# Designing an antibody Fv against a Kibdelosporangium SseB N-terminal domain-containing protein

Target sequence: MVAAFRRATVYAERHDTAIPMRDYPAGQGLWLPVYSSLAEMARSLGRECAFFSLSGADLLDDLVPCLTRAHGRIIAVMLDPDSAHAMAFPPVRGIVPDDIAVSGGGR

Starting Fv: VH: EVKLEESGGGLVQPGGSMKLSCAASGFSFKRLIVDWVRQSPEKGLEWVAEIQLVLGLEAIHYAESVKGRFTVSRDDSKSSVYLQMNSLRAEDTGIYYCSGQGLEYWGQGTLVTVSA VL: QVVLTQSPGIMSASPGEKVTITCSASSSVDFMYWFQQKPGTSPKLWIYSTSNLASGVPARFRGSGSGTSYSLTISRMEAEDAATYYCQQVDDYTITFGGGTKLEIK

In silico complex, binder last:
Amino acid sequence: MVAAFRRATVYAERHDTAIPMRDYPAGQGLWLPVYSSLAEMARSLGRECAFFSLSGADLLDDLVPCLTRAHGRIIAVMLDPDSAHAMAFPPVRGIVPDDIAVSGGGR
Amino acid sequence: EVKLEESGGGLVQPGGSMKLSCAASGFSFKRLIVDWVRQSPEKGLEWVAEIQLVLGLEAIHYAESVKGRFTVSRDDSKSSVYLQMNSLRAEDTGIYYCSGQGLEYWGQGTLVTVSA
Amino acid sequence: QVVLTQSPGIMSASPGEKVTITCSASSSVDFMYWFQQKPGTSPKLWIYSTSNLASGVPARFRGSGSGTSYSLTISRMEAEDAATYYCQQVDDYTITFGGGTKLEIK
Repeated sequence: MVAAFRRATVYAERHDTAIPMRDYPAGQGLWLPVYSSLAEMARSLGRECAFFSLSGADLLDDLVPCLTRAHGRIIAVMLDPDSAHAMAFPPVRGIVPDDIAVSGGGR
Repeated sequence: EVKLEESGGGLVQPGGSMKLSCAASGFSFKRLIVDWVRQSPEKGLEWVAEIQLVLGLEAIHYAESVKGRFTVSRDDSKSSVYLQMNSLRAEDTGIYYCSGQGLEYWGQGTLVTVSA
Repeated sequence: QVVLTQSPGIMSASPGEKVTITCSASSSVDFMYWFQQKPGTSPKLWIYSTSNLASGVPARFRGSGSGTSYSLTISRMEAEDAATYYCQQVDDYTITFGGGTKLEIK
């Protein structure tokens, strides 16, 4: 699943220079929603938005590390949230670079 | 190899202005993250400002103590980041470092002294 | 903003002694960073993301903790470890440092 995701193009919402993320309950971390298509994004958000696209590899290797550093929070990627095929990519070894991976705790 | 070099420090009177430069080389074109951090005996290490350019997205943030007085900018053609400091106060005295890629790389520092 | 309180402020250790430096956060954080600084030099990233050693850092160093309580441990003190150590965190783009712990060799 990770290898296929890394090769795929995904879409993310952008608000000026900010990338909207959802709080995990009780402030335990953040979820970065990404979408497999613009149709999935439109269905999930229910509104128009500015967006950008990137490879799953660029997301996991570059964007997530930068957001983690900027927010100081554990960040997991959620593909196609609010759908029956939603998938999470937790920030663990084998998914994100080791320098920001959390030790296999809890997720 | 990532390298950072600060310059532009010196003596300035309260209320004056000064511009610091950070020459930065060896950074990936996909991301540039530069932080200004200052150090003094009274306050220790104190973060000042950050400029982040990642996948074409730029963000600039300031410590509350310098907001409205300091401005970060960049000049990609010179591989440089700048800190424009205005309305300087005695408490702005310290060694100013530029630090790269999330405080991973540090320059040697440049001394700023704000004194009458 | 998150205030980091380091303890102790100054300590001495003999060669071979176990050293523990603590960092307490005023509210919960997900990650802690540690820096080593020797006189006349810039800070060096020493431990990142709570428990990972930066490149070139000896294996005798360990970082640990979660929530509001973090520590840096040296299993066996060596003379070259004498330095000041700072903890650091980020909360929503705002970076704060601890006040530092000066570690001296006896």

The site on this SseB N-terminal domain-containing protein centred on helical residues from Asp58 to His71. Around them lay the strand residues Phe52 and Leu54 and loop residues including Gln28, Gly72 to Ile74, and Asp99. Binder residues are marked HC (heavy chain) or LC (light chain), and unmarked residues belong to the target. Numbering runs sequentially along each chain. All structures and binding outcomes here were computed, and none was measured.

## The helical face and CDR-L1

In trial 1, the HC R31H/L57F variant was predicted to lose affinity relative to the starting design, which remained the running best. HC Arg31 had formed a salt bridge with Asp62 and packed on Cys66, while HC Leu57 lay against Ile19 and Phe52. The variant could not be placed reliably. Histidine's shorter reach and weaker charge, or phenylalanine's bulk, may have been responsible.

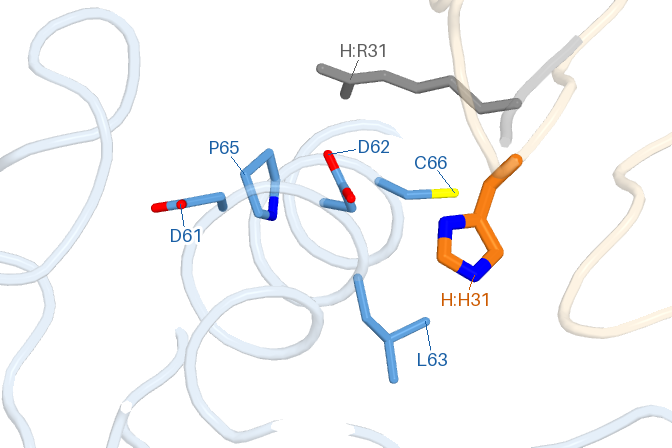
HC R31H near Asp62 and Cys66, with the old side chain gray, the new one orange and target residues blue. In every panel, a dashed line is a polar contact in that particular model; the text goes by what most predictions agree on, which may be fewer bonds.

In trial 2, HC Q52D with LC D30E performed far worse than the running best in the prediction. HC Gln52 had only grazed Cys66 and Ala70, whereas LC Asp30 had paired with Arg73 and hydrogen-bonded to the Ile74 backbone. No dependable complex emerged, leaving it unclear whether the new heavy-chain charge or the longer light-chain acid mattered more.

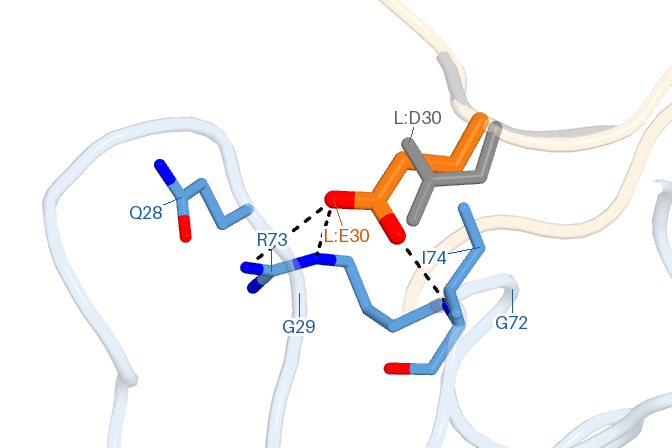
LC D30E beside Gln28, Arg73 and Ile74.

In trial 3, HC Q101E with LC D30Q came out ahead in the model and became the running best. LC Gln30 gave up the Arg73 salt bridge but still packed there, and it hydrogen-bonded to the backbones of both Gln28 and Ile74. An amide can donate as well as accept hydrogen bonds, which may suit this exposed backbone. HC 101, in CDR-H3, had no stable contact either way, though an indirect contribution remained possible. Elsewhere, LC Asp92 gained a hydrogen bond to His71 and CDR-H2 added packing, while HC Lys30 lost its bridge to Asp62.

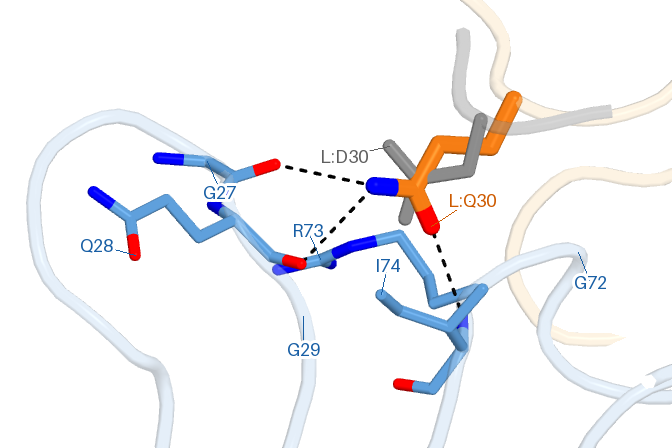
LC D30Q among Gln28, Arg73 and Ile74.

## CDR-H2 and the light-chain loops

In trial 4, HC V54L with LC I95L was expected to leave binding about unchanged and was not kept. HC Leu54 retained valine's packing on Leu63 and Cys66 but not on Asp62, and LC 95 lost a faint contact with Arg69. HC Arg31 bridged to Asp62, while HC Lys30 let go of Asp58 and other CDR-H2 packing thinned. These shifts may have cancelled out.

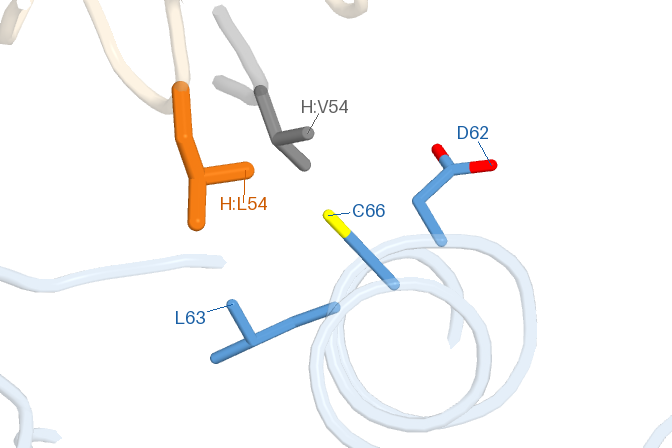
HC V54L against Asp62, Leu63 and Cys66.

In trial 5, the HC E50K/L55I variant suffered a large predicted loss of affinity. HC Glu50 had formed a salt bridge with Arg69, and HC Leu55 had rested on the target's Leu54 and Asp58. The model found no convincing arrangement. Repulsion between lysine and Arg69 was a plausible cause, although isoleucine's different branching could also have contributed.

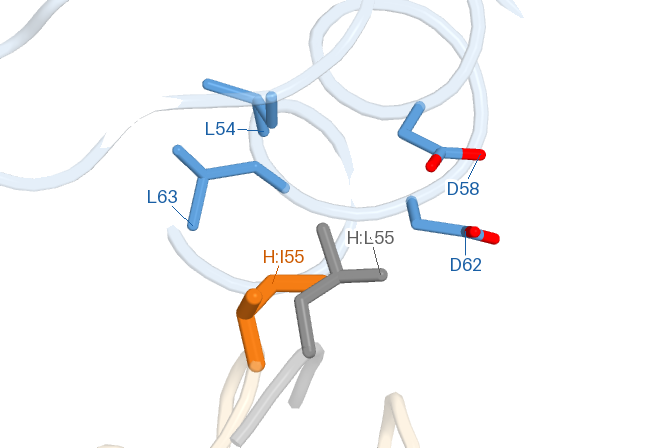
HC L55I near the target's Leu54, Asp58 and Leu63.

In trial 6, LC S49F/D92V was computed to perform far worse than the running best. LC Ser49 had hydrogen-bonded to the Asp99 backbone, and LC Asp92 had held His71 through both backbone and side-chain bonding. The variant's position was uncertain. Neither replacement has a polar side chain, so either could have undone an anchor.

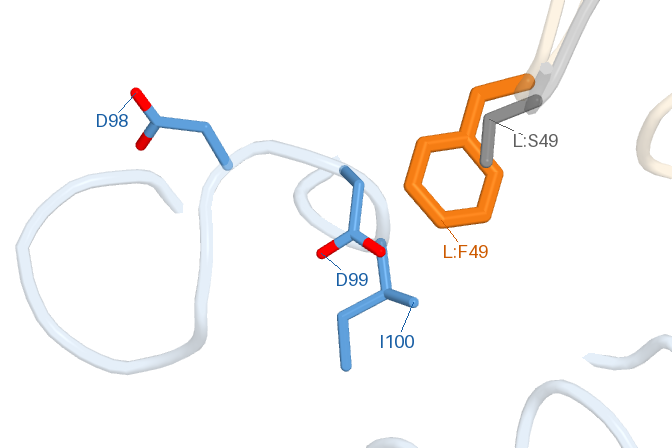
LC S49F near Asp99, with the variant laid onto the earlier design's pose.

In trial 7, HC Q52M with LC V90T finished ahead in the prediction and was carried forward. HC Met52 brushed Cys66 and Ala70, where glutamine had brushed Cys66 and Arg69. LC Thr90, similar in shape to valine, still packed on Ala70. Such small contact changes did not explain the gain.

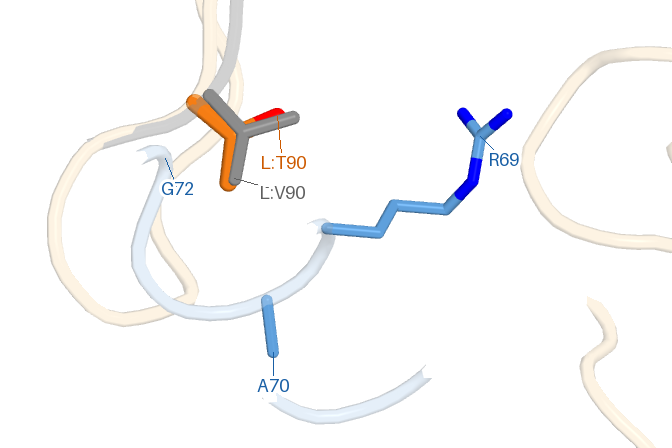
LC V90T beside Arg69, Ala70 and Gly72.

## The stretch from Thr68 to Ile74

In trial 8, HC G102D with LC F31V was expected to weaken binding greatly. HC Gly102 had hydrogen-bonded to Arg69 through its backbone, and the LC Phe31 ring had covered Thr68, Gly72, Arg73 and Ile74. No trustworthy structure resulted. Valine was probably too small to span that surface, though the added aspartate could not be ruled out.

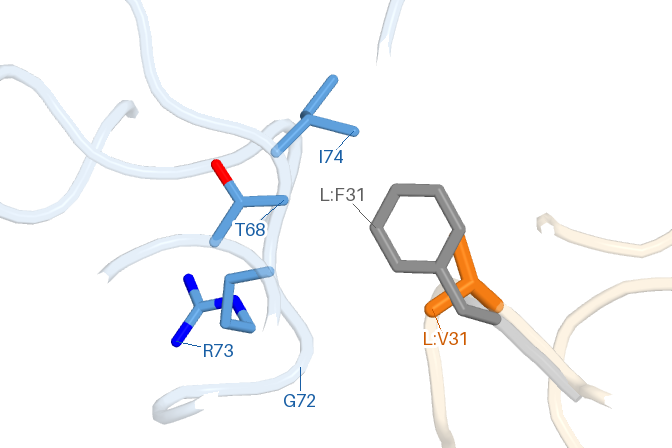
LC F31V facing Thr68, Gly72, Arg73 and Ile74.

In trial 9, the variant combining HC L55M and LC Y93R lost much of its modelled affinity. HC Leu55 had packed on Asp58. LC Tyr93 had lain against Ala70 and His71, with a backbone hydrogen bond to Ala70. The variant did not dock convincingly, perhaps because a flexible, charged arginine was a poor stand-in for the ring, although methionine's effect was not separated.

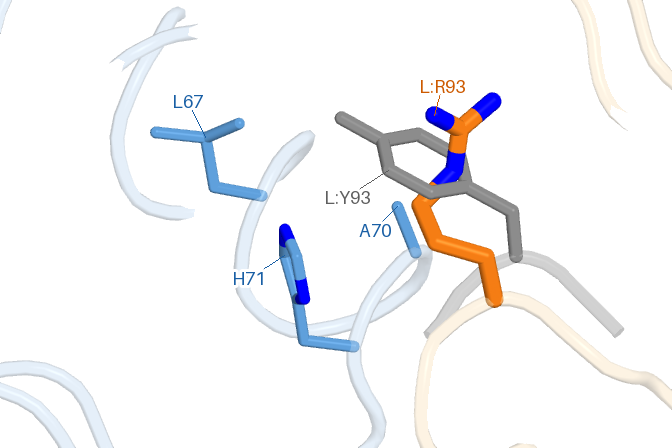
LC Y93R near Leu67, Ala70 and His71.

In trial 10, HC G102P with LC I95M performed on par with the running best in the model and was set aside. Proline, which lacks a backbone NH, replaced glycine's hydrogen bond to Arg69 with packing, apparently an even trade. LC 95 made no lasting contact before or after, and HC Val54 slipped off Asp62.

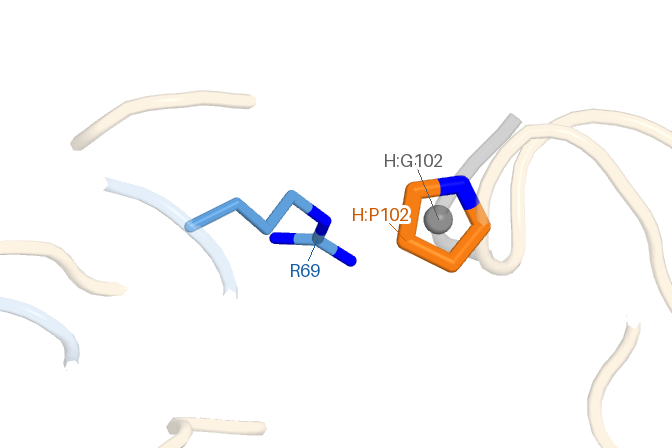
HC G102P next to Arg69.

In trial 11, LC Q30L/Y93T came out far behind in the prediction. LC Leu30 packed on Gly72, Arg73 and Ile74 but lost glutamine's hydrogen bonds. LC Thr93 kept the backbone bond to Ala70 without tyrosine's packing on Ala70 and His71. LC Phe31 also lost its hold on Thr68, Gly72 and Arg73, suggesting that this whole patch had loosened.

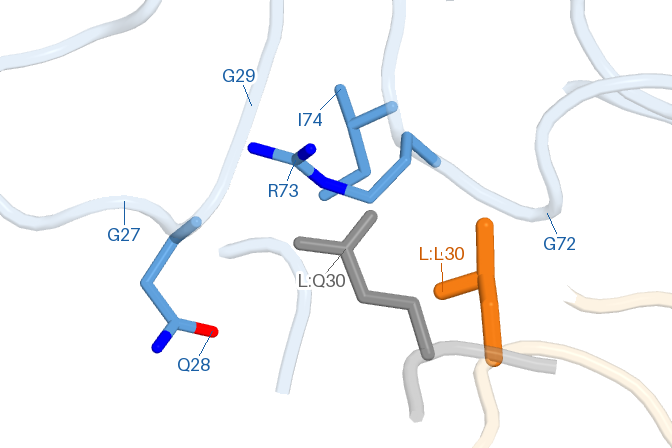
LC Q30L among Gln28, Gly72, Arg73 and Ile74.

## CDR-H1, CDR-H3 and the flanking loops

In trial 12, HC R31D/V54W was expected to weaken binding sharply. HC Arg31 had packed on Cys66, and HC Val54 had fitted against Asp62, Leu63 and Cys66. The model could not settle on a complex. Aspartate may have been repelled by Asp62, and tryptophan may have overfilled a space that accepted valine or leucine.

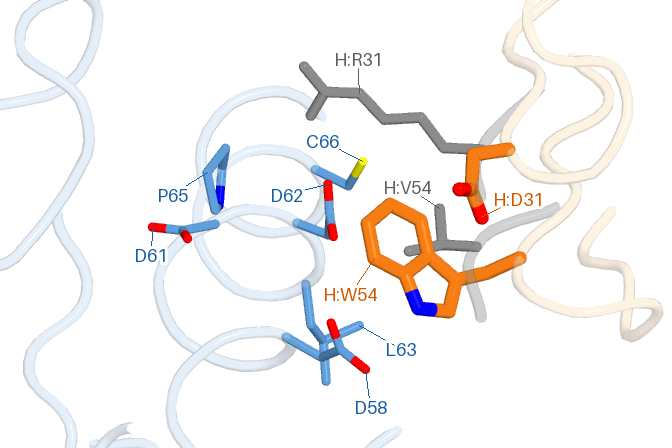
HC R31D/V54W near Asp62, Leu63 and Cys66, with the variant laid onto the earlier design's pose.

In trial 13, the LC Q30L/Y93M variant showed a large drop in predicted affinity and had no reliable placement. As in trial 11, it removed both the amide that bonded to Gln28 and Ile74 and the ring that covered Ala70 and His71. Because both trials changed both positions, the cost could not be apportioned.

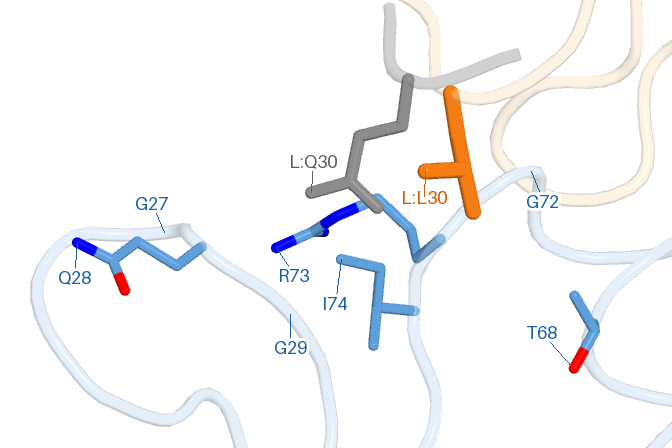
LC Q30L near Gln28, Thr68, Arg73 and Ile74.

In trial 14, HC G102Y with LC Y48N performed about as well as the running best in the model and was not adopted. HC Tyr102 exchanged glycine's bond to Arg69 for a hydrogen bond to the Cys66 backbone and packing on Cys66 and Arg69. At framework position LC 48, asparagine only skimmed Arg69 and Asp99, whereas tyrosine had packed on Asp99. HC Lys30 regained Asp62 as HC Val54 lost it. Gains and losses may have balanced.

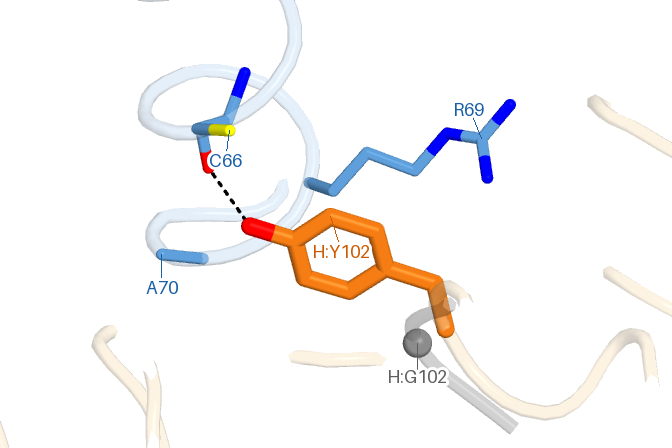
HC G102Y beside Cys66, Arg69 and Ala70.

In trial 15, HC E58T with LC Q30E fell behind in the prediction. HC 58 merely grazed Thr17 in either form. LC Glu30 restored a salt bridge with Arg73 and kept the Ile74 bond, but lost the bond to Gln28. Together with trial 3, this suggested that reaching the Gln28 backbone was worth more than pairing charges, though neither trial isolated that position.

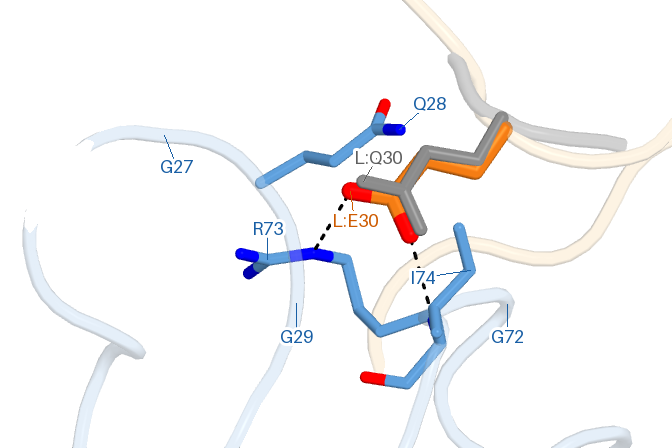
LC Q30E among Gln28, Arg73 and Ile74.

In trial 16, HC F29S/G102P was predicted to strengthen binding and became the running best. HC Pro102 again packed on Arg69 in place of glycine's hydrogen bond, and HC Val54 again lost Asp62. HC 29 had no consistent target contact as either residue. Since the same proline had been neutral alongside LC I95M, the accompanying substitution seemed to matter, but the contacts did not show how.

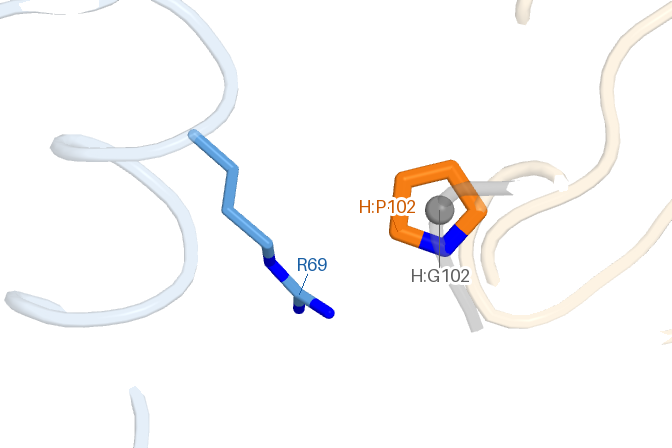
HC G102P against Arg69.

## What the target favors

The best design overall carried HC F29S/Q52M/Q101E/G102P and LC D30Q/V90T. It was predicted to bind far better than the start, with moderate confidence in its interface.

Final Fv: VH: EVKLEESGGGLVQPGGSMKLSCAASGFSSKRLIVDWVRQSPEKGLEWVAEIMLVLGLEAIHYAESVKGRFTVSRDDSKSSVYLQMNSLRAEDTGIYYCSGEPLEYWGQGTLVTVSA VL: QVVLTQSPGIMSASPGEKVTITCSASSSVQFMYWFQQKPGTSPKLWIYSTSNLASGVPARFRGSGSGTSYSLTISRMEAEDAATYYCQQTDDYTITFGGGTKLEIK

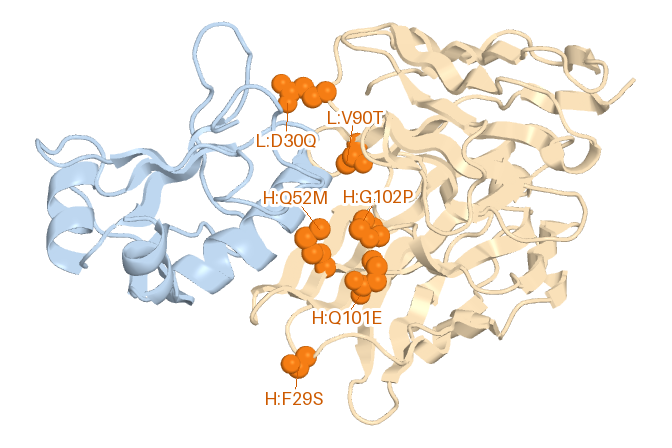
The whole final complex, with the target pale blue, the binder pale orange and side chains that differ from the start as orange spheres.

On the heavy chain, the predictions favored a positive charge at HC 30 facing Asp58 and Asp62, and a medium-sized aliphatic residue at HC 54 against Leu63 and Cys66. Leucines at HC 55 and 57 covered Asp58 and Phe52. HC Arg31 packed on Cys66 despite lying near the like charge of Arg69. HC 102 accommodated glycine, proline or tyrosine beside Arg69.

On the light chain, they favored an amide at LC 30 for the Gln28 and Ile74 backbones, an aromatic ring at LC 31 over Thr68 and Gly72 to Ile74, and another at LC 93 over Ala70 and His71. A small branched residue at LC 90 fitted Ala70, and polar LC Asp92 and LC Ser49 held His71 and Asp99, with LC Tyr48 also packing on Asp99.

The predictions argued against replacing the rings at LC 31 and 93, making the polar light-chain anchors hydrophobic, putting great bulk at HC 54, or reversing the charge at HC 31 or 50. Every trial paired substitutions, so these preferences remain inferences at the level of single residues.